# Mutating an antibody against a MarR family regulator

The target is a DNA-binding transcriptional regulator of the MarR family, from Rhodanobacteraceae, or possibly one domain of it.

Target sequence: MKHLSPTEASRIMFALLQKVRTSTGGGGQLSLAATATLFAAMKNPGELQFDLVKEVGGVTAAAISRQIDVLDGNTKTKAGESIPRLLQRNRANTSRVNNQIDLTPEGEAFAKEFAEYMNTLLERATR

Starting antibody Fv, heavy and light chains: VH: EVQLVESGGGLIQPGGSLRLSCAASGFTLSEFYMSWVRQAPGKGLEWVSVIENSGSTYYADSVKGRFTISRDNSKNTLYLQMSSLRAEDTAVYYCARVLLGRLDYWGQGTMVTVSS VL: DIQMTQSPFTLSASVGDRVTITCRASQSINGALNWYQQKPGKAPKLLIYAATSLQSGVPSRFSGSESGTDFTLTISSLQPEDFATYYCQQMKSTPWTFGQGTKVEIK

This is the structural model for those sequences.
Amino acid sequence: MKHLSPTEASRIMFALLQKVRTSTGGGGQLSLAATATLFAAMKNPGELQFDLVKEVGGVTAAAISRQIDVLDGNTKTKAGESIPRLLQRNRANTSRVNNQIDLTPEGEAFAKEFAEYMNTLLERATR
Amino acid sequence: EVQLVESGGGLIQPGGSLRLSCAASGFTLSEFYMSWVRQAPGKGLEWVSVIENSGSTYYADSVKGRFTISRDNSKNTLYLQMSSLRAEDTAVYYCARVLLGRLDYWGQGTMVTVSS
Amino acid sequence: DIQMTQSPFTLSASVGDRVTITCRASQSINGALNWYQQKPGKAPKLLIYAATSLQSGVPSRFSGSESGTDFTLTISSLQPEDFATYYCQQMKSTPWTFGQGTKVEIK
């Protein structure tokens, strides 16, 4: 297993951040909080909202709920912006307020494209 | 397999109305933004309209107030209701699926001719 | 509205040539730039999205680049099936405007 230098790791992370900016739609303006919420949901699709709050850490349940609203396309858009819906809330069988958080088909496409891109970057770095 | 099939084009007089349909198969239409794009004979592509999965709609200025994009989720079908048609609306009309800020699948188009 | 200025309008080239088509946005579009190929009588086909990303199934001789508001589509070695009209399109904000098109013709 090859260990990355700080420079190699930084190049990879920069490229991945650019992928998030350019390939989630919506004019490239996802906040760090929204990005963290997206990836928390992507690593465990279908997990309950309150578990997402615990995983992100250092944030309120209300703050996570606002990030999910951004990511499920329910936030009012500025005219002319394309804002794909990446997450969706589904009712869990336990509580009306503790929804199951799933990826939408566009969210699944992004997750697949992100993984493919990351694999490409890692292959180049470990040559 | 993703397919989009447009229909409903034809010859119409100025001021007339026409409804275009786009039947989608291989995916659930309501899960994606859907768009209409047109191309006048011998000319370039012009974006016409989009409907978001939320139901919000947007239009090019040239068609605003005259065209209405809509969908019927039970039929997996996108529509473009066109009214007050003008000669400059003569074009092939394409429907297209929006995936993460791109038009990844297009129908083959249906021709609308507005002529007196 | 965001205007897309595409050049050249027509380009003559031979099989094997390196072809470059440019597109300029009238304002920043944060990389929200797509390239499409259209053959006569056919619907457009997506080639490049997000300025530089290759659509699945598109040959690797196609590539895109971005510098500020300037975007390029490059075909590294032109093939007979590449004679077509090419369009750029911004999807940063509606209206999702297209460039005027570049027709690539056999020399």

Numbering is sequential along each chain. Antibody residues are called heavy or light, and all others are the target's. Every structure and outcome here is a computed prediction, with no assay behind it.

The site combines helices and loops. The heavy chain meets the helix bearing Pro105, Glu106, Ala109, Phe110 and Glu113. The light chain meets a helix bearing Lys19, Arg21 and Thr22, and the glycine-rich loop after it. Both reach the loop from Gly80 to Leu86.

## Alanine in place of light Tyr49, threonine in place of light Ala50

Q: Light Tyr49, in the framework, grazes Lys19 and Glu113, while light Ala50 in CDR-L2 rests against Thr22. What happens when the first shrinks and the second grows?

A: Predicted binding is much weaker, and no reliable pose emerges. Threonine may crowd Thr22, or the lost ring may have supported nearby loops. The starting design stays.

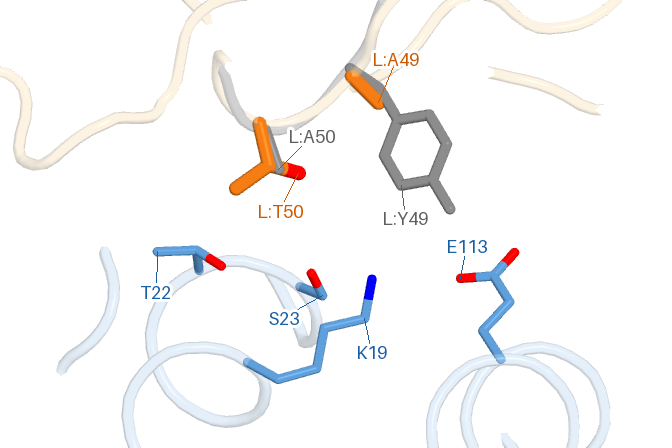
Alanine in place of light Tyr49 and threonine in place of light Ala50, overlaid on the earlier pose near Lys19, Thr22 and Glu113, with old side chains gray, new ones orange and the target blue. Each close-up shows one of several predicted models, with close polar atoms joined by dashes; the text follows the consensus of the predictions, so the two can differ.

## Glutamate in place of light Thr94

Q: Light Thr94 in CDR-L3 lies against Gly80, hydrogen-bonding to its backbone through both side chain and backbone. How does glutamate fare here?

A: It is predicted to destabilize the complex severely and is discarded. The pose is uncertain, but a longer, negative side chain plausibly fits poorly so close to Glu81.

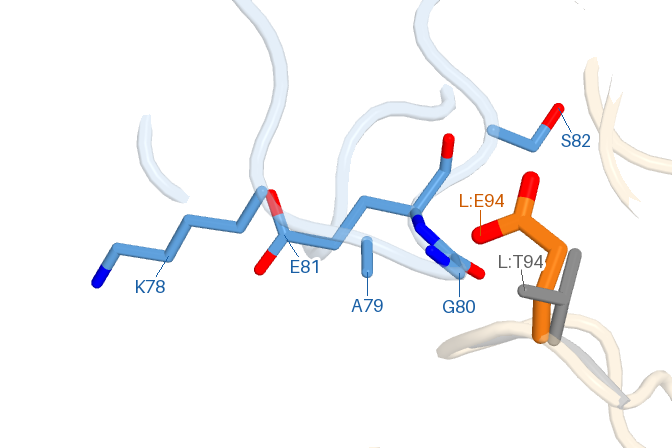
Glutamate in place of light Thr94, overlaid on the earlier pose near Gly80 and Glu81.

## Tyrosine in place of heavy Leu99, isoleucine in place of heavy Arg102

Q: In CDR-H3, heavy Leu99 leans on Glu106 and heavy Arg102 forms a salt bridge with Glu113. What do a ring and a branched hydrocarbon do there?

A: The modelled interaction gets far weaker, with no dependable pose, so neither is kept. Isoleucine cannot form the salt bridge, a likely cost, though tyrosine may contribute.

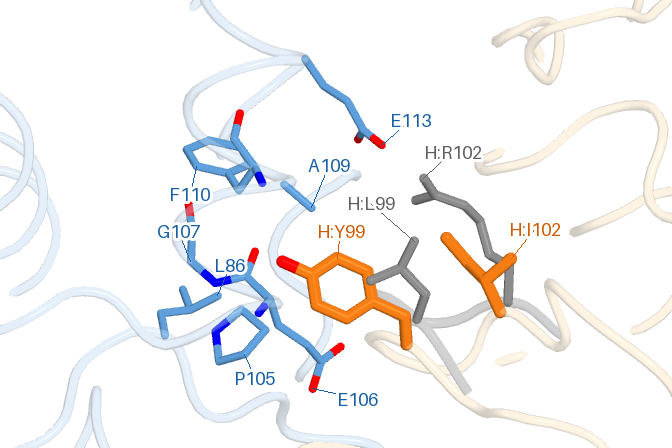
Tyrosine in place of heavy Leu99 and isoleucine in place of heavy Arg102, overlaid on the earlier pose near Glu106 and Glu113.

## Isoleucine in place of heavy Leu99, asparagine in place of light Ser93

Q: Heavy Leu99 touches Glu106, and light Ser93 in CDR-L3 touches Gly80. What follows from two fairly conservative mutations?

A: The pair is predicted to be very harmful and is dropped. Without a trustworthy pose the cause is unclear, though isoleucine branches nearer the backbone and might disturb CDR-H3.

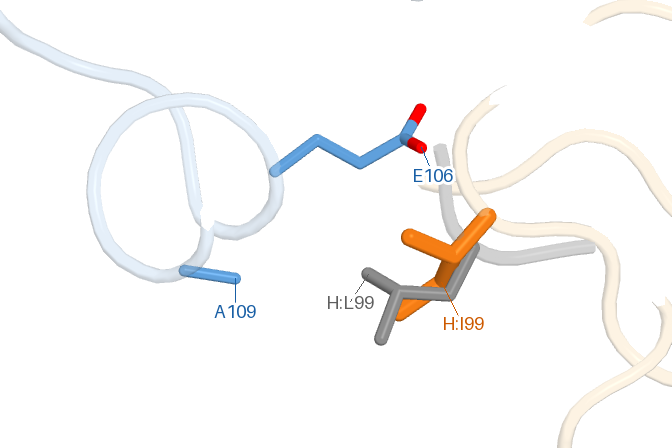
Isoleucine in place of heavy Leu99, overlaid on the earlier pose near Glu106 and Ala109.

## Alanine in place of heavy Leu99, tyrosine in place of light Lys92

Q: Heavy Leu99 covers part of Glu106, and light Lys92 in CDR-L3 lies against Gly27. What if one is trimmed and the other made aromatic?

A: Predicted binding is far weaker, the pose is unresolved, and both are dropped. Leucine's shape may matter at heavy position 99, but each replacement has come with a second mutation.

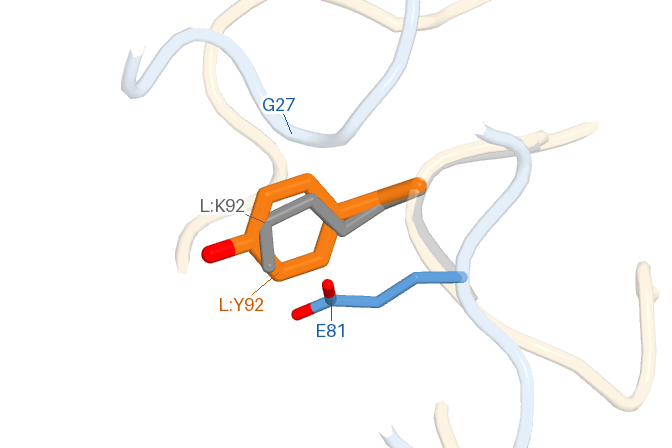
Tyrosine in place of light Lys92, overlaid on the earlier pose near Gly27 and Glu81.

## Leucine in place of heavy Glu31, valine in place of heavy Leu100

Q: Heavy Glu31 in CDR-H1 contacts Pro105. Heavy Leu100 in CDR-H3 nestles among Pro84, Glu106, Ala109 and Phe110, its backbone hydrogen-bonded to Glu106. How does this pair fare?

A: The modelled interaction gets much weaker and no convincing pose appears, leaving the starting design ahead. Valine may be too short for this largely nonpolar patch, although its effect is not isolated.

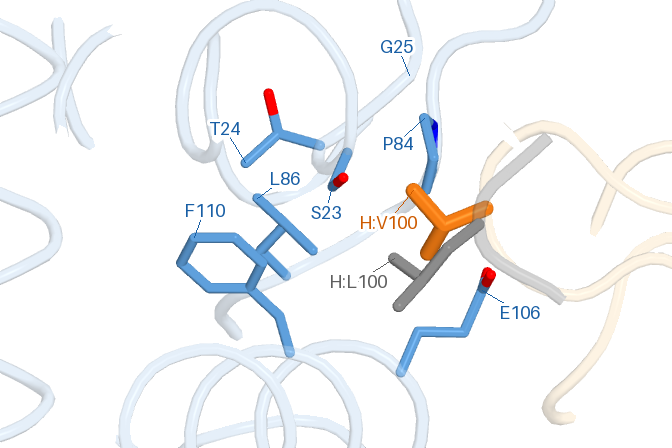
Valine in place of heavy Leu100, overlaid on the earlier pose near Pro84, Glu106 and Phe110.

## Arginine in place of heavy Tyr33, threonine in place of light Ser93

Q: Heavy Tyr33 in CDR-H1 hydrogen-bonds to the backbone of Ile83, and light Ser93 touches Gly80. What do a positive charge and an extra methyl group bring?

A: They are predicted to stabilize the complex greatly, making this the best design so far. Heavy Arg33 hydrogen-bonds to Ser82's side chain and backbone, lies along Ile83 and Pro84, and forms a salt bridge with Glu106. Light Thr93 hydrogen-bonds to the Gly80 backbone. Heavy Glu52 also comes against Ser82, and light Lys92 against Gly26. Arginine's reach across loop and helix probably helps, though threonine may share the credit.

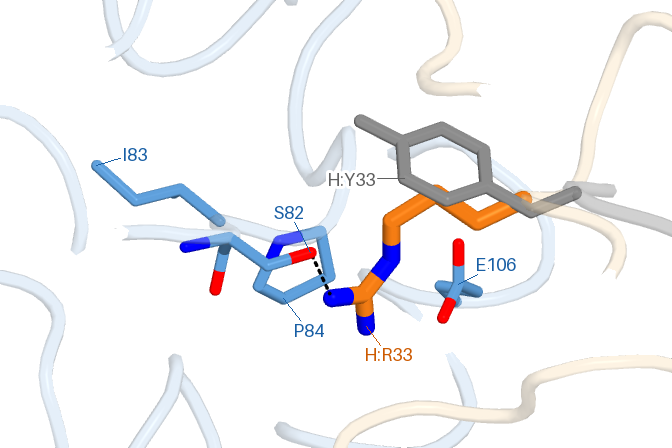
Arginine in place of heavy Tyr33, with Ser82, Ile83, Pro84 and Glu106.

## Leucine in place of heavy Glu52, lysine in place of light Tyr49

Q: Heavy Glu52 in CDR-H2 touches and hydrogen-bonds to Ser82, while light Tyr49 now rests on Glu113. How do leucine and lysine compare?

A: Predicted binding is much weaker, so both are rejected. The pose shifts: heavy Leu52 meets Asp51, and light Lys49 finds no steady partner. Heavy Arg33 loses its bond to the Ser82 backbone, and light Lys92 leaves Gly26 and Gly27. Removing a polar partner for Ser82 may have loosened the arrangement.

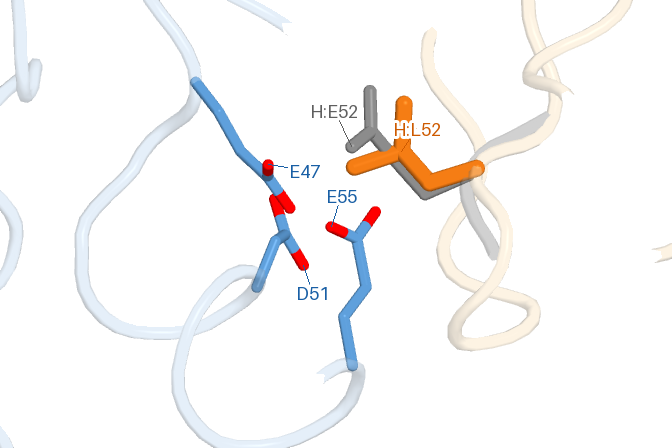
Leucine in place of heavy Glu52 near Glu47, Asp51 and Glu55, with the old antibody overlaid on the new pose.

## Methionine in place of heavy Arg33, asparagine in place of light Thr94

Q: Heavy Arg33 links the Ser82 loop to Glu106, and light Thr94 holds Gly80 by a backbone hydrogen bond and close contact. What do methionine and asparagine change?

A: The modelled interaction gets far weaker, and the pair is set aside. Light Asn94 keeps both Gly80 contacts, but heavy Met33 only brushes Ser82. Heavy Glu52 stops pressing on Ser82, as does heavy Leu100 on Glu106. This suggests that length alone cannot replace arginine's charge and hydrogen bonds.

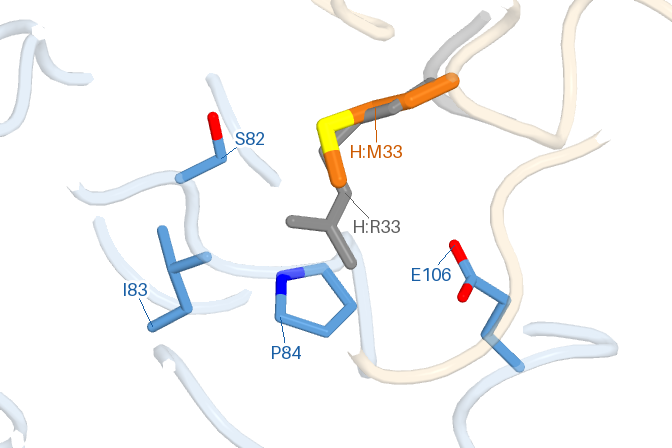
Methionine in place of heavy Arg33, with Ser82, Ile83, Pro84 and Glu106.

## Valine in place of light Asn30

Q: Light Asn30 in CDR-L1 currently hydrogen-bonds to the backbone of Gly26. What does a small nonpolar side chain do here?

A: Predicted binding is stronger, and this becomes the best design so far. Light Val30 sits against Arg21 and Gly26, and its backbone hydrogen-bonds to Thr22. A snug fit at the helix end seems to outweigh the lost bond.

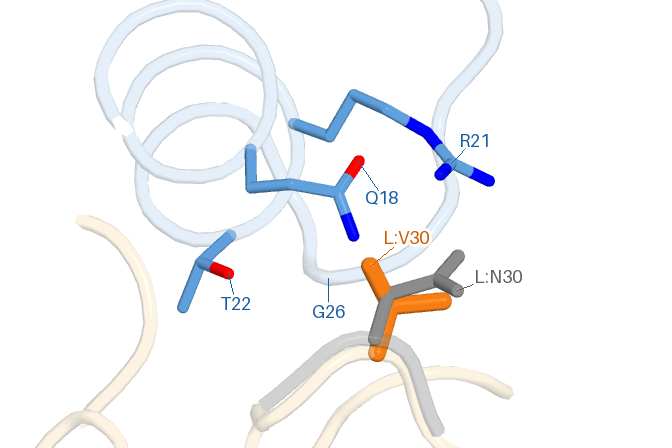
Valine in place of light Asn30, with Arg21, Thr22 and Gly26.

## Tyrosine in place of both heavy Arg33 and heavy Glu52

Q: Both residues hydrogen-bond to Ser82, and heavy Arg33 also reaches Ile83, Pro84 and Glu106. How do two tyrosines fare?

A: They are predicted to destabilize the complex badly and are not kept. No pose is reliable, but tyrosine cannot form the Glu106 salt bridge, and two rings may crowd the loop.

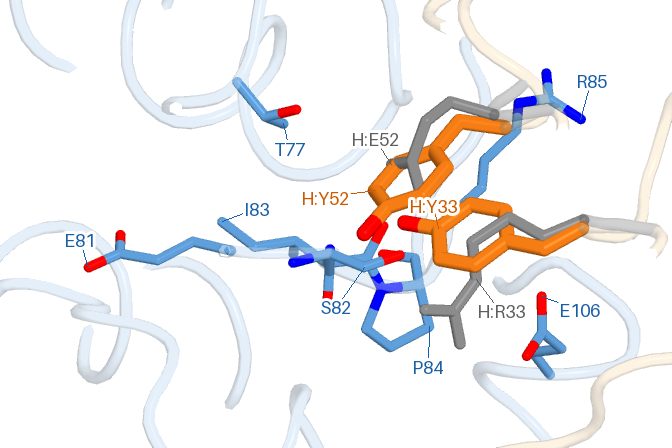
Tyrosine in place of heavy Arg33 and heavy Glu52, overlaid on the earlier pose near Ser82, Pro84 and Glu106.

## Phenylalanine in place of heavy Leu100

Q: Heavy Leu100 sits among Pro84, Glu106, Ala109 and Phe110. What does a larger hydrophobic side chain do?

A: The mutation is predicted to be very harmful, so leucine stays. The ring keeps leucine's contacts and adds Ser23 and Glu113, while light Tyr49 gains a hydrogen bond to Glu113. However, light Val30 loses its bond to Thr22 and light Lys92 leaves Gly26. Extra bulk may push the light chain out of position.

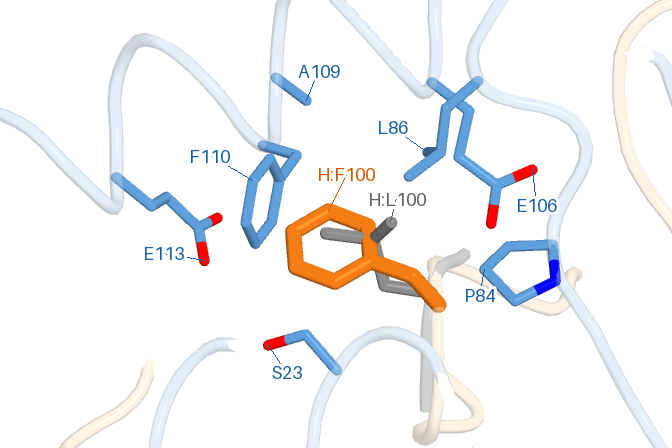
Phenylalanine in place of heavy Leu100, with Ser23, Pro84, Glu106, Phe110 and Glu113.

## Arginine in place of light Gly31

Q: Light Gly31 in CDR-L1 only skims Thr22. What happens with a long, charged side chain?

A: The modelled interaction gets much weaker, and glycine stays. Light Arg31 still only skims Thr22, while the pose shifts and heavy Arg33 loses its bonds to Ser82 and Glu106. The loop may need glycine's small size or flexibility.

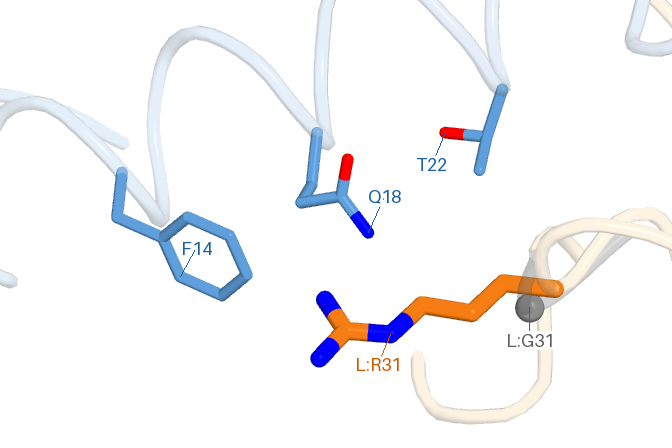
Arginine in place of light Gly31, with Phe14, Gln18 and Thr22.

## Asparagine in place of heavy Tyr58, alanine in place of heavy Gly101

Q: Heavy Tyr58 in CDR-H2 hydrogen-bonds to Thr77 and the backbones of Thr77 and Lys78, and rests on Ala79. Heavy Gly101 in CDR-H3 grazes Ser23. What comes of shrinking one and enlarging the other?

A: The pair is predicted to be helpful and is carried forward. Heavy Asn58 merely brushes Glu81, and heavy Ala101 brushes Thr22 and Ser23, while light Lys92 gains a backbone hydrogen bond with Gly27. These contacts do not readily explain the gain, though alanine might steady CDR-H3.

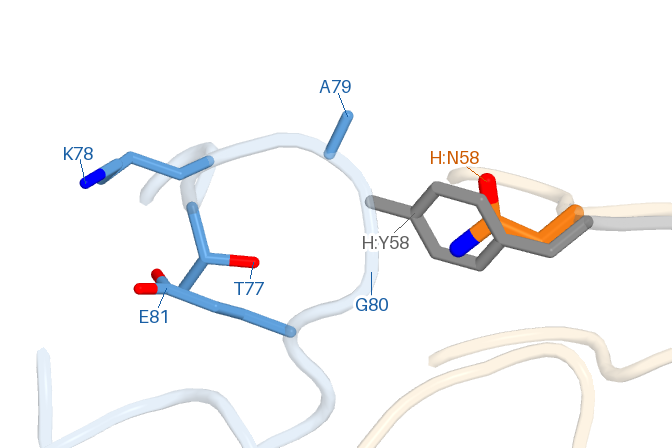
Asparagine in place of heavy Tyr58, with Thr77, Lys78, Ala79 and Glu81.

## The resulting antibody

That design is the best overall, with heavy Arg33, Asn58 and Ala101 and light Val30 and Thr93. Its predicted binding is far stronger than the starting design's, and its interface is modelled with confidence.

Final sequence: VH: EVQLVESGGGLIQPGGSLRLSCAASGFTLSEFRMSWVRQAPGKGLEWVSVIENSGSTNYADSVKGRFTISRDNSKNTLYLQMSSLRAEDTAVYYCARVLLARLDYWGQGTMVTVSS VL: DIQMTQSPFTLSASVGDRVTITCRASQSIVGALNWYQQKPGKAPKLLIYAATSLQSGVPSRFSGSESGTDFTLTISSLQPEDFATYYCQQMKTTPWTFGQGTKVEIK

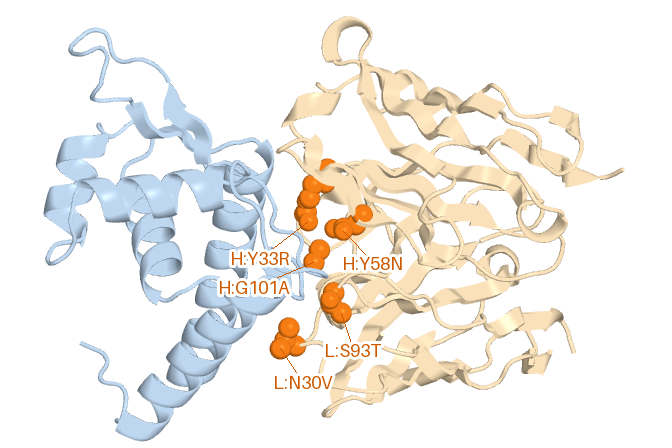
The whole final complex, with the target pale blue, the antibody pale orange and side chains that differ from the start as orange spheres.

## What this target wants from a binder

The predictions favor positive side chains facing the helix's glutamates: heavy Arg33 for Glu106 and heavy Arg102 for Glu113. Ser82 suits polar partners, here heavy Arg33 and Glu52. The patch around Pro84, Ala109 and Phe110 favors a mid-sized hydrophobic residue, heavy Leu100, with heavy Leu99 alongside.

On the light chain, they favor compact Val30 against Arg21, and backbone hydrogen bonds to Thr22, Gly27 and Gly80, with threonines at light positions 93 and 94.

They disfavor phenylalanine at heavy 100, arginine at light 31 and glutamate at light 94, each tested alone. Paired mutations also caution against replacing heavy Arg33, Glu52, Leu99 or Arg102, or light Tyr49. Extra contacts at one position can come at the expense of the fit across both chains.